# A nanobody against the acidic face of a Spirosoma DUF2442 protein

The surface this nanobody covers has a cluster of acidic side chains beside strands that expose phenylalanine and isoleucine, with a leucine-bearing tail at the edge. It belongs to our target, a DUF2442 domain-containing protein from an unclassified Spirosoma. All structures and binding effects here are a model's predictions, not measurements.

Target sequence: MAALPTFKGVFFQADQVGFELSDGRTILIPLSWSKPLAAATPKQRTSFEITELNVFWDELDEIIGVENLLYGRHLFL

Starting nanobody: QVQLVESGGALVQPGGSLRLSCAASGFTSPPILMRWYRQAPGKEREWVAGMNFRRGRISYEDSVKGRFTISRDDARNTVYLQMNSLKPEDTAVYYCNVFSRRHYWGQGTQVTVSS

The predicted pose of the binder on its target:
């Protein structure tokens, strides 16, 4: 079994957030799937930390994990 | 080795109170977030309450606001969930989650609210 891909980048466009993965995939999800991101200012949205398998918005207490993004519906733990 | 150990789950009557504990050990970096989750039979796991150690922020899911209180003991690296005015719908296995560079989960502790 292959190892999980890691996060390489995060970007925002329109009402979506995009995630660039180490395996070359880009995953877009609606911002509305995360109450903290949906309610955040543009500056808050771009203030994140990537820890390989997770993107963490410290100001928003939002964490999105690569495993949850690819395989689960509990993205917003 | 990182360990999270929940405790305090019990059978209690509606309107009763319980205090859950999540004792954390083995972290080489300070935890950033501690969170409580719960999972009832046949339902998906849901977030209940959280504490951001970097910002000192505490937050609660709407259905528990005013009834549940999260707190910590700085000296013991332990987070508590005080649960008051318990209802049958609070019945679930309660899990502690800690985020540092990745998520760590405890084994869960069973809370049953029943007459």

Numbering is sequential along each chain. Target residues are marked as such, and all others are the binder's. Each variant is built on the best design so far, called the template.

## The acidic cluster and its neighbors

Q: R35, in CDR1, hydrogen-bonds to the backbone of target D61 and L77. How does R35->M compare with the template in affinity?

A: It is predicted to fall far short, and the model finds no reliable placement for it. Methionine has neither arginine's charge nor its hydrogen-bond donors, which probably matter beside this acidic surface.

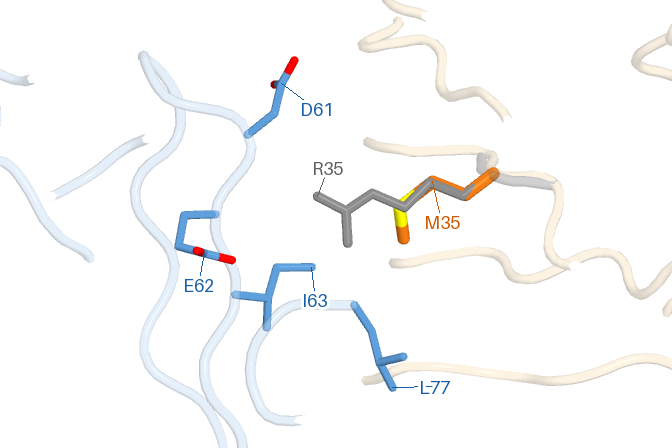
R35->M on the template's pose near target D61, E62, I63 and L77, with the old side chain gray, the new one orange and target residues blue. In every panel, a dashed line is a polar contact in that particular model; the description keeps to bonds found in a majority of the models.

Q: I32 rests on target F56, and L33 on target D61 and I63. R35 bonds to the target backbone, while R54 forms salt bridges with target E49 and D58. Is I32->Q/L33->Q/R35->K/R54->N an upgrade or a downgrade?

A: A predicted downgrade. The binder shifts, Q33 and K35 bond to the backbone of target D61, and K35 pairs with target E62. Q32 and N54 make no lasting contact, so the lost packing and salt bridges may outweigh the gains.

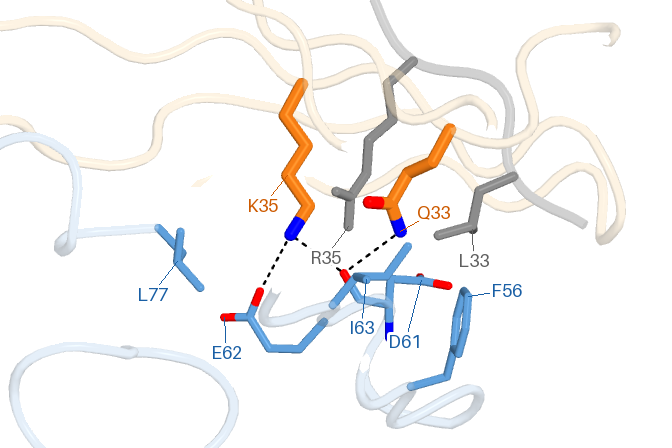
L33->Q/R35->K near target F56, D61, E62, I63 and L77.

Q: R57, in CDR2, bonds to the backbone of target D58 and E59 and forms a salt bridge with target D61. Does R57->Y improve complementarity?

A: No, modelled binding worsens greatly, and no dependable pose emerges. Arginine can donate hydrogen bonds in several directions while balancing a carboxylate, a job that tyrosine's neutral hydroxyl probably cannot take over.

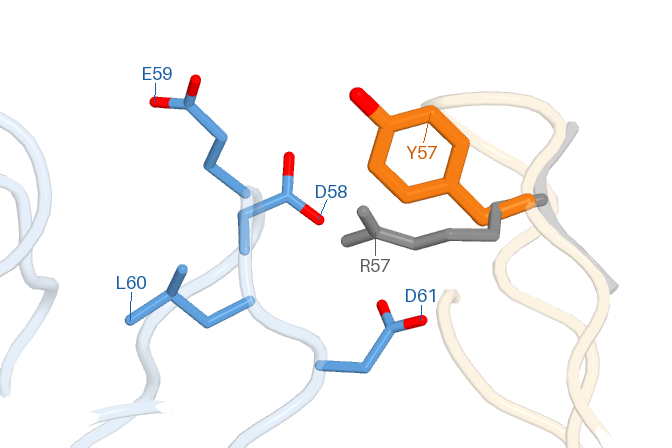
R57->Y on the template's pose near target D58, E59, L60 and D61.

Q: R57 holds the acidic cluster, and S59 grazes target D61. In CDR3, F99 lies against target N54, F56 and I63, and R101 makes a backbone hydrogen bond to target T51. Suppose I claim that R57->S/S59->G/F99->I/R101->Y binds better. Agree or disagree?

A: Disagree; it is computed to bind far worse. Its placement is uncertain. Losing R57 may be enough to explain this, though the edits cannot be separated.

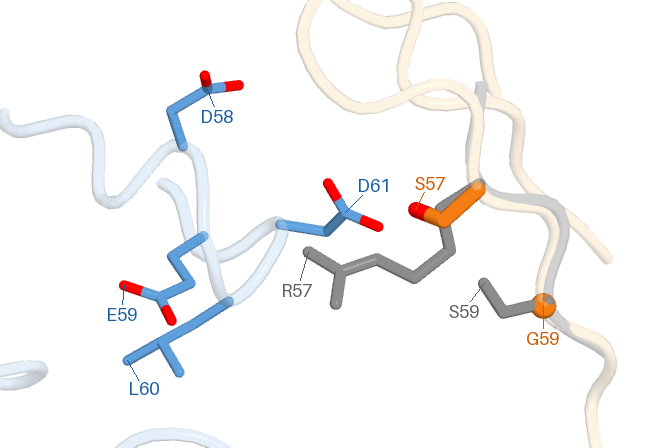
R57->S/S59->G on the template's pose near target D58, E59, L60 and D61.

Q: R54 and R57 supply CDR2's salt bridges, R55 leans on target D58 and E59, and F99 covers the target's strands. What is the effect of R54->K/R55->K/R57->F/F99->Y?

A: Negative, and strongly so in the prediction. No convincing complex forms. The lysines keep their positions charged, but phenylalanine cannot reproduce R57's bonds, making that edit a likely contributor.

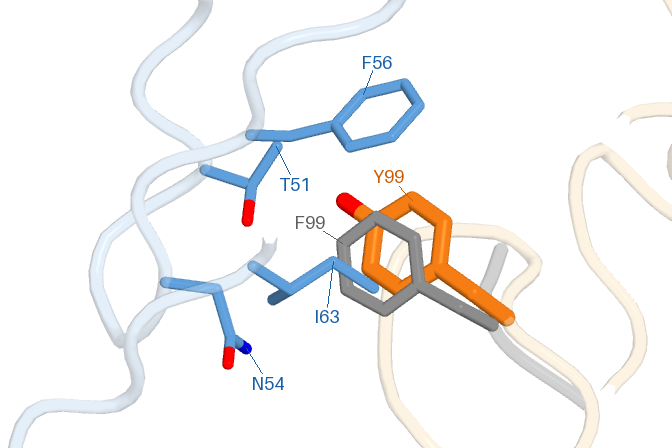
F99->Y on the template's pose near target T51, N54, F56 and I63.

## CDR3 and the target's strands

Q: R102 only brushes target N54. How does the affinity of R102->D compare with the template's?

A: It is predicted to outperform the template, and it is carried forward. D102 sits against target N68 and hydrogen-bonds to it. Aspartate is a good acceptor for an amide, which may compensate for the hydrogen bonds that R35, Y37 and E44 lose at the target's tail.

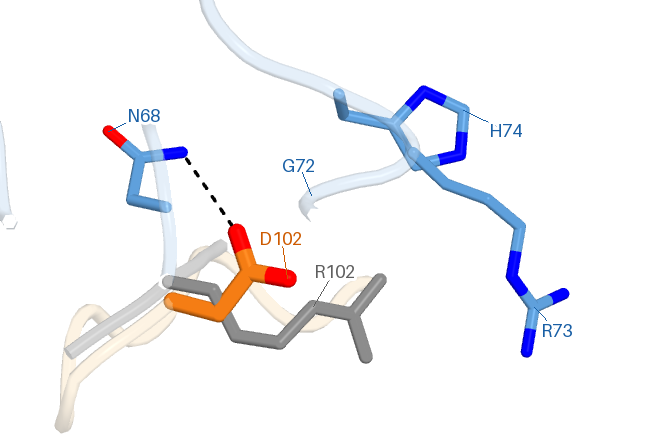
R102->D near target N68, G72, R73 and H74, with the old binder overlaid on the new pose.

Q: In this template, I32 touches target F56 and I63, R54 pairs with target E49 and D58, and S59 grazes target D61. R101 now pairs with target E67 and shares a backbone hydrogen bond with target N68. Is I32->L/R54->K/S59->R/R101->Y an upgrade or a downgrade?

A: A large downgrade in the model. R59 gains a salt bridge with target D61 and bonds to the nearby backbone, but L32, K54 and Y101 hardly reach the target. One new anchor apparently cannot offset that loosening.

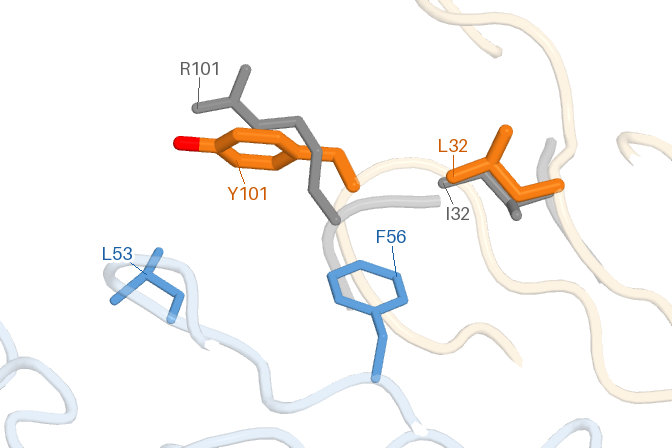
I32->L/R101->Y near target L53 and F56, with the old binder overlaid on the new pose.

Q: Take R101 alone, with its links to target E67 and N68. Does R101->N improve the fit?

A: No, predicted binding is about unchanged, and the template stays. N101 keeps the backbone bond and replaces the salt bridge to target E67 with a hydrogen bond. Positive charge therefore seems dispensable here.

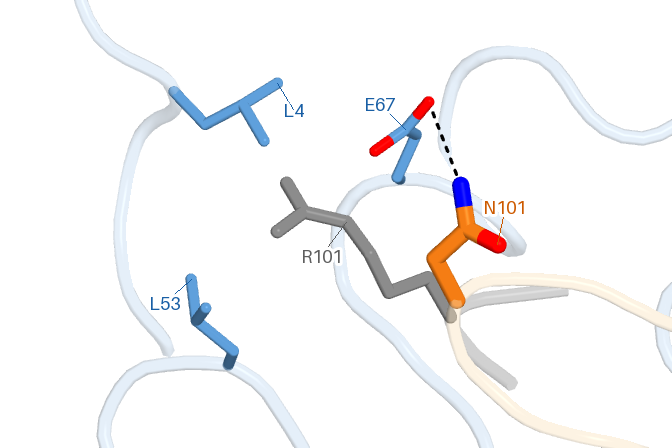
R101->N near target L4, L53 and E67.

Q: R54 lies on target F56 while pairing with target E49 and D58. The claim is that R54->S makes a better binder. Do you agree?

A: Disagree; it is expected to bind worse. S54 merely skims target F56 and is presumably too short to reach the acids. R57 picks up a salt bridge with target D58, apparently without making up the difference.

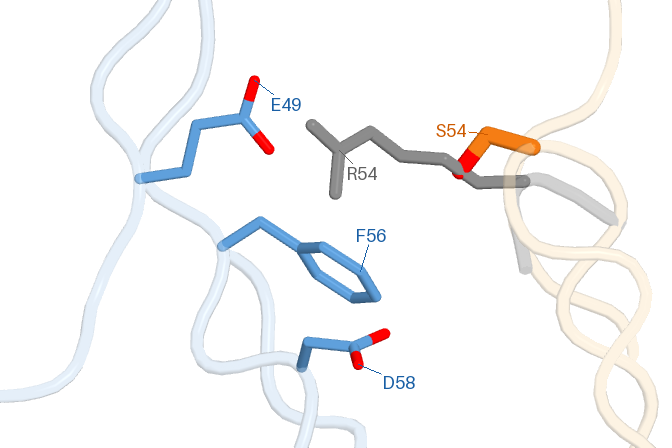
R54->S near target E49, F56 and D58.

Q: L33 nestles against target D61 and I63. What does L33->P do to binding?

A: Negative, by a wide computed margin, with no trustworthy pose. Proline lacks leucine's reach and constrains the backbone, so it may disturb both the packing and the shape of CDR1.

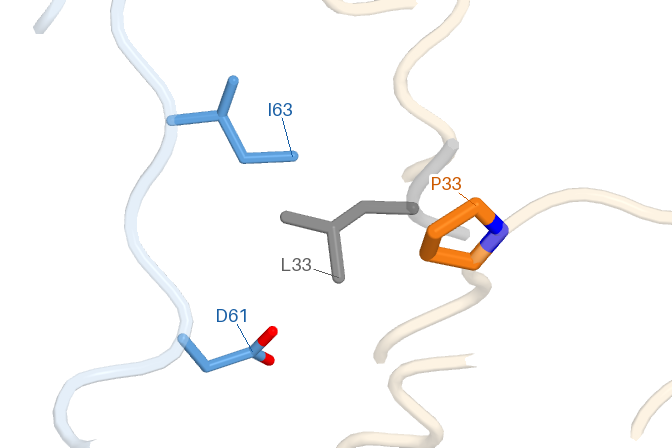
L33->P near target D61 and I63.

## Across the binding loops

Q: R57 grips the acidic cluster, F99 touches target I63 and N68, R101 engages target E67 and N68, and H103 meets target H74 and L77. How does R57->N/F99->Y/R101->M/H103->I compare with the template?

A: Its predicted affinity falls far short. Y99 lies on target I63 and I64, M101 on target L53, and I103 on target F76 and L77, but N57 has no stable partner. The CDR3 packing seemingly cannot replace the CDR2 anchor.

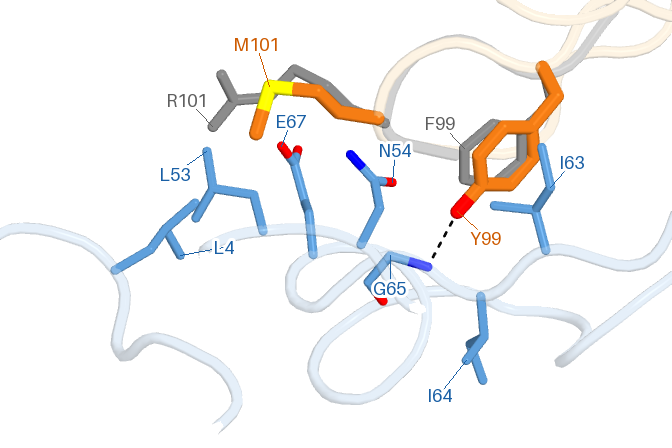
F99->Y/R101->M near target L53, I63, I64, G65 and E67.

Q: I32 covers target F56 and I63, R54 and R55 both pair with target D58, and D102 bonds to target N68. Is I32->R/R54->F/R55->E/D102->E an upgrade or a downgrade?

A: A steep predicted downgrade. The model cannot settle on a placement. Removing two positive charges and adding a negative one beside the acidic cluster is a plausible cause, though no edit is isolated.

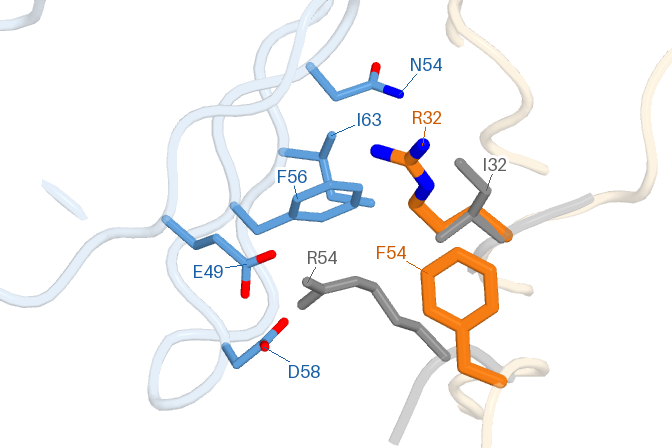
I32->R/R54->F on the template's pose near target E49, N54, F56, D58 and I63.

Q: I32 sits on target F56 and I63, while M34 has no regular target contact. R101 engages target E67 and N68, and H103 rests on the target's tail. Does I32->K/M34->A/R101->N/H103->Q improve complementarity?

A: Yes, modelled binding improves, and this variant becomes the template. K32 stays against target F56 and adds a salt bridge with target E49, a setting that suits lysine's hydrocarbon stem and charged tip. Q103 bonds to target N54 and touches target I63, while framework Y37 and R45 engage target L75.

A34 makes no steady contact, N101 only grazes the target, and R35 loses its bond to target D61. K32 and Q103 look helpful, but the credit belongs to the set.

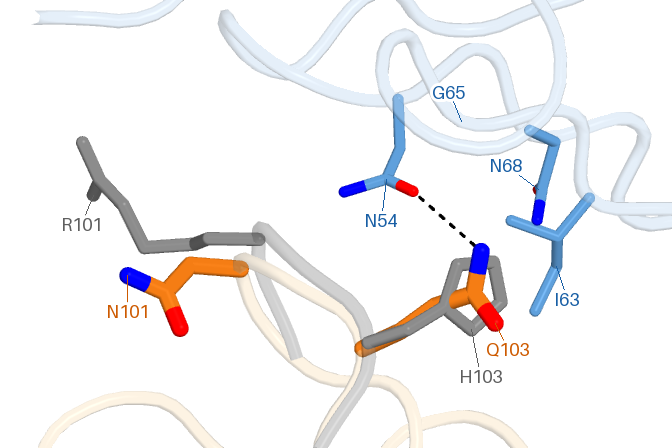
R101->N/H103->Q near target N54, I63, G65 and N68, with the old binder overlaid on the new pose.

Q: K32 now pairs with target E49, N52 hydrogen-bonds to target D58 and D61, and D102 and Q103 both bond to target N54. Would you agree that K32->I/N52->R/D102->R/Q103->F binds better?

A: No; it is predicted to bind far worse and has no well-defined pose. The edits probably dismantle polar contacts in all three loops, and arginine may be too bulky for position 52.

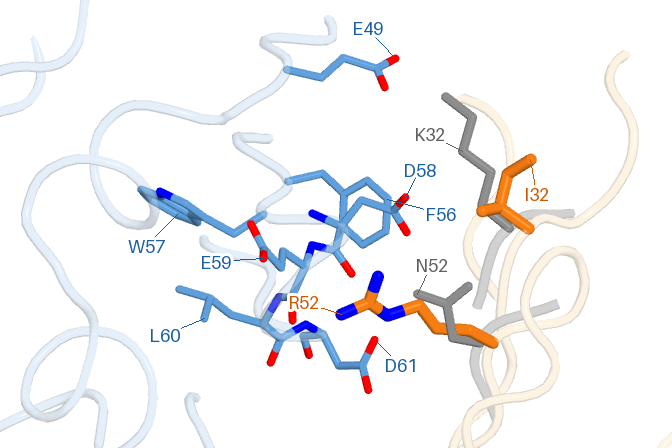
K32->I/N52->R on the template's pose near target E49, F56, D58 and D61.

Q: S29 and A34 have no lasting target contacts, N101 skims target T51 and N54, and Q103 meets target N54 and I63. What is the effect of S29->F/A34->M/N101->R/Q103->D?

A: Negative, and the computed loss is large. The binder adopts a different pose, with R101 pairing with target D58 and neither F29 nor M34 engaged. D103 bonds to target T51 and N54 but lies close to target E52, where like charges may repel.

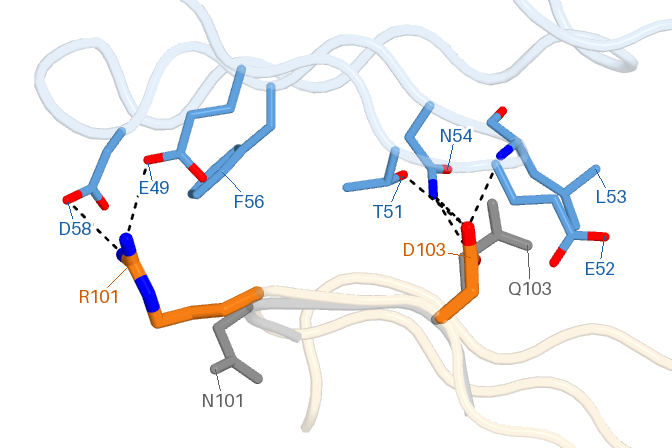
N101->R/Q103->D near target T51, E52, L53, N54 and D58, with the old binder overlaid on the new pose.

## CDR2 at the acidic helix

Q: R55 lies along target D58 and E59, forming a salt bridge with the former. How does R55->K compare with the template?

A: Its predicted affinity matches closely, and R55 is kept. K55 still touches target D58 and moves its salt bridge to target E59. With adjacent acids available, either long, positive side chain seems adequate.

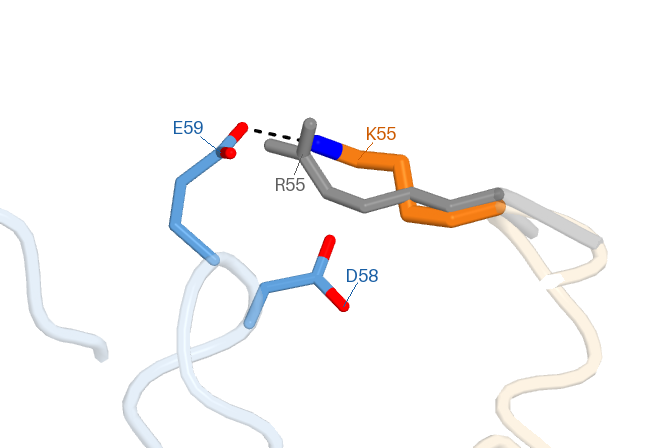
R55->K near target D58 and E59.

Q: N52 bonds to both the backbone and side chain of target D58, and to target D61. Is N52->P an upgrade or a downgrade?

A: A severe downgrade in the prediction, with no credible placement. Proline cannot donate those hydrogen bonds, and it may also distort the loop that presents the arginines.

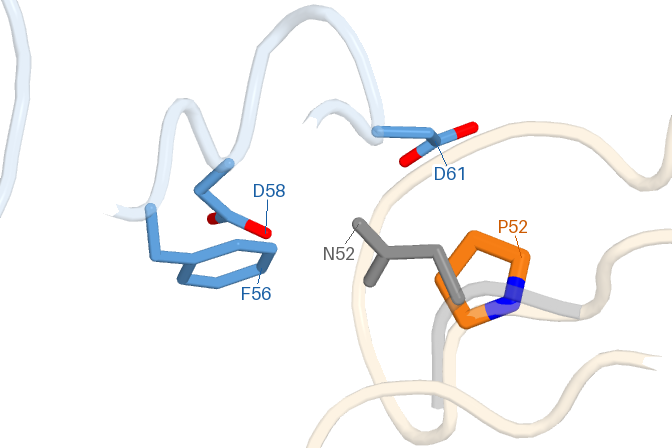
N52->P on the template's pose near target F56, D58 and D61.

## The interface as a whole

The best design carries I32->K/M34->A/R101->N/R102->D/H103->Q. It is predicted to bind far better than the starting nanobody, with moderate confidence in the modelled interface.

Final sequence: QVQLVESGGALVQPGGSLRLSCAASGFTSPPKLARWYRQAPGKEREWVAGMNFRRGRISYEDSVKGRFTISRDDARNTVYLQMNSLKPEDTAVYYCNVFSNDQYWGQGTQVTVSS

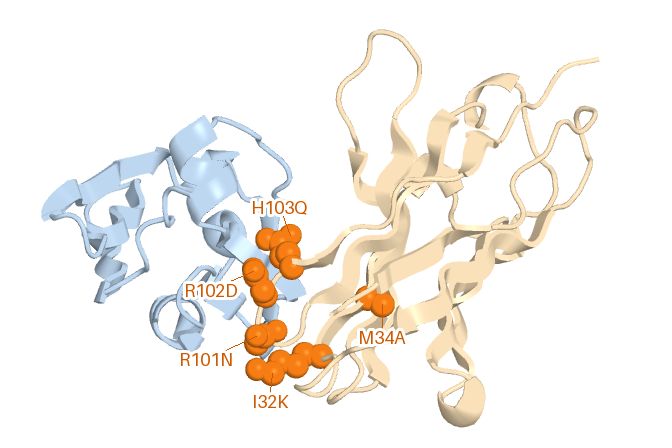
The final complex, with the target pale blue, the binder pale orange and side chains that differ from the start as orange spheres.

What does this target want? At the acidic cluster of target D58, E59 and D61, the predictions favor hydrogen-bond donors and positive charge from CDR2. That means a compact asparagine at 52, arginines at 54 and 57, and either arginine or lysine at 55.

Over target F56 and I63, they favor hydrophobic cover from L33 and F99, although F99 is never edited alone. The preferred rim is polar, with aspartate at 102 and, as part of a combined change, lysine at 32 toward target E49 and glutamine at 103 toward target N54. Framework Y37, R45, W47 and W105 cover target L75 and L77.

The predictions argue against proline at 33 or 52, methionine at 35 and serine at 54. Every variant that replaces R57 is also predicted to bind far worse, even when it finds new packing elsewhere.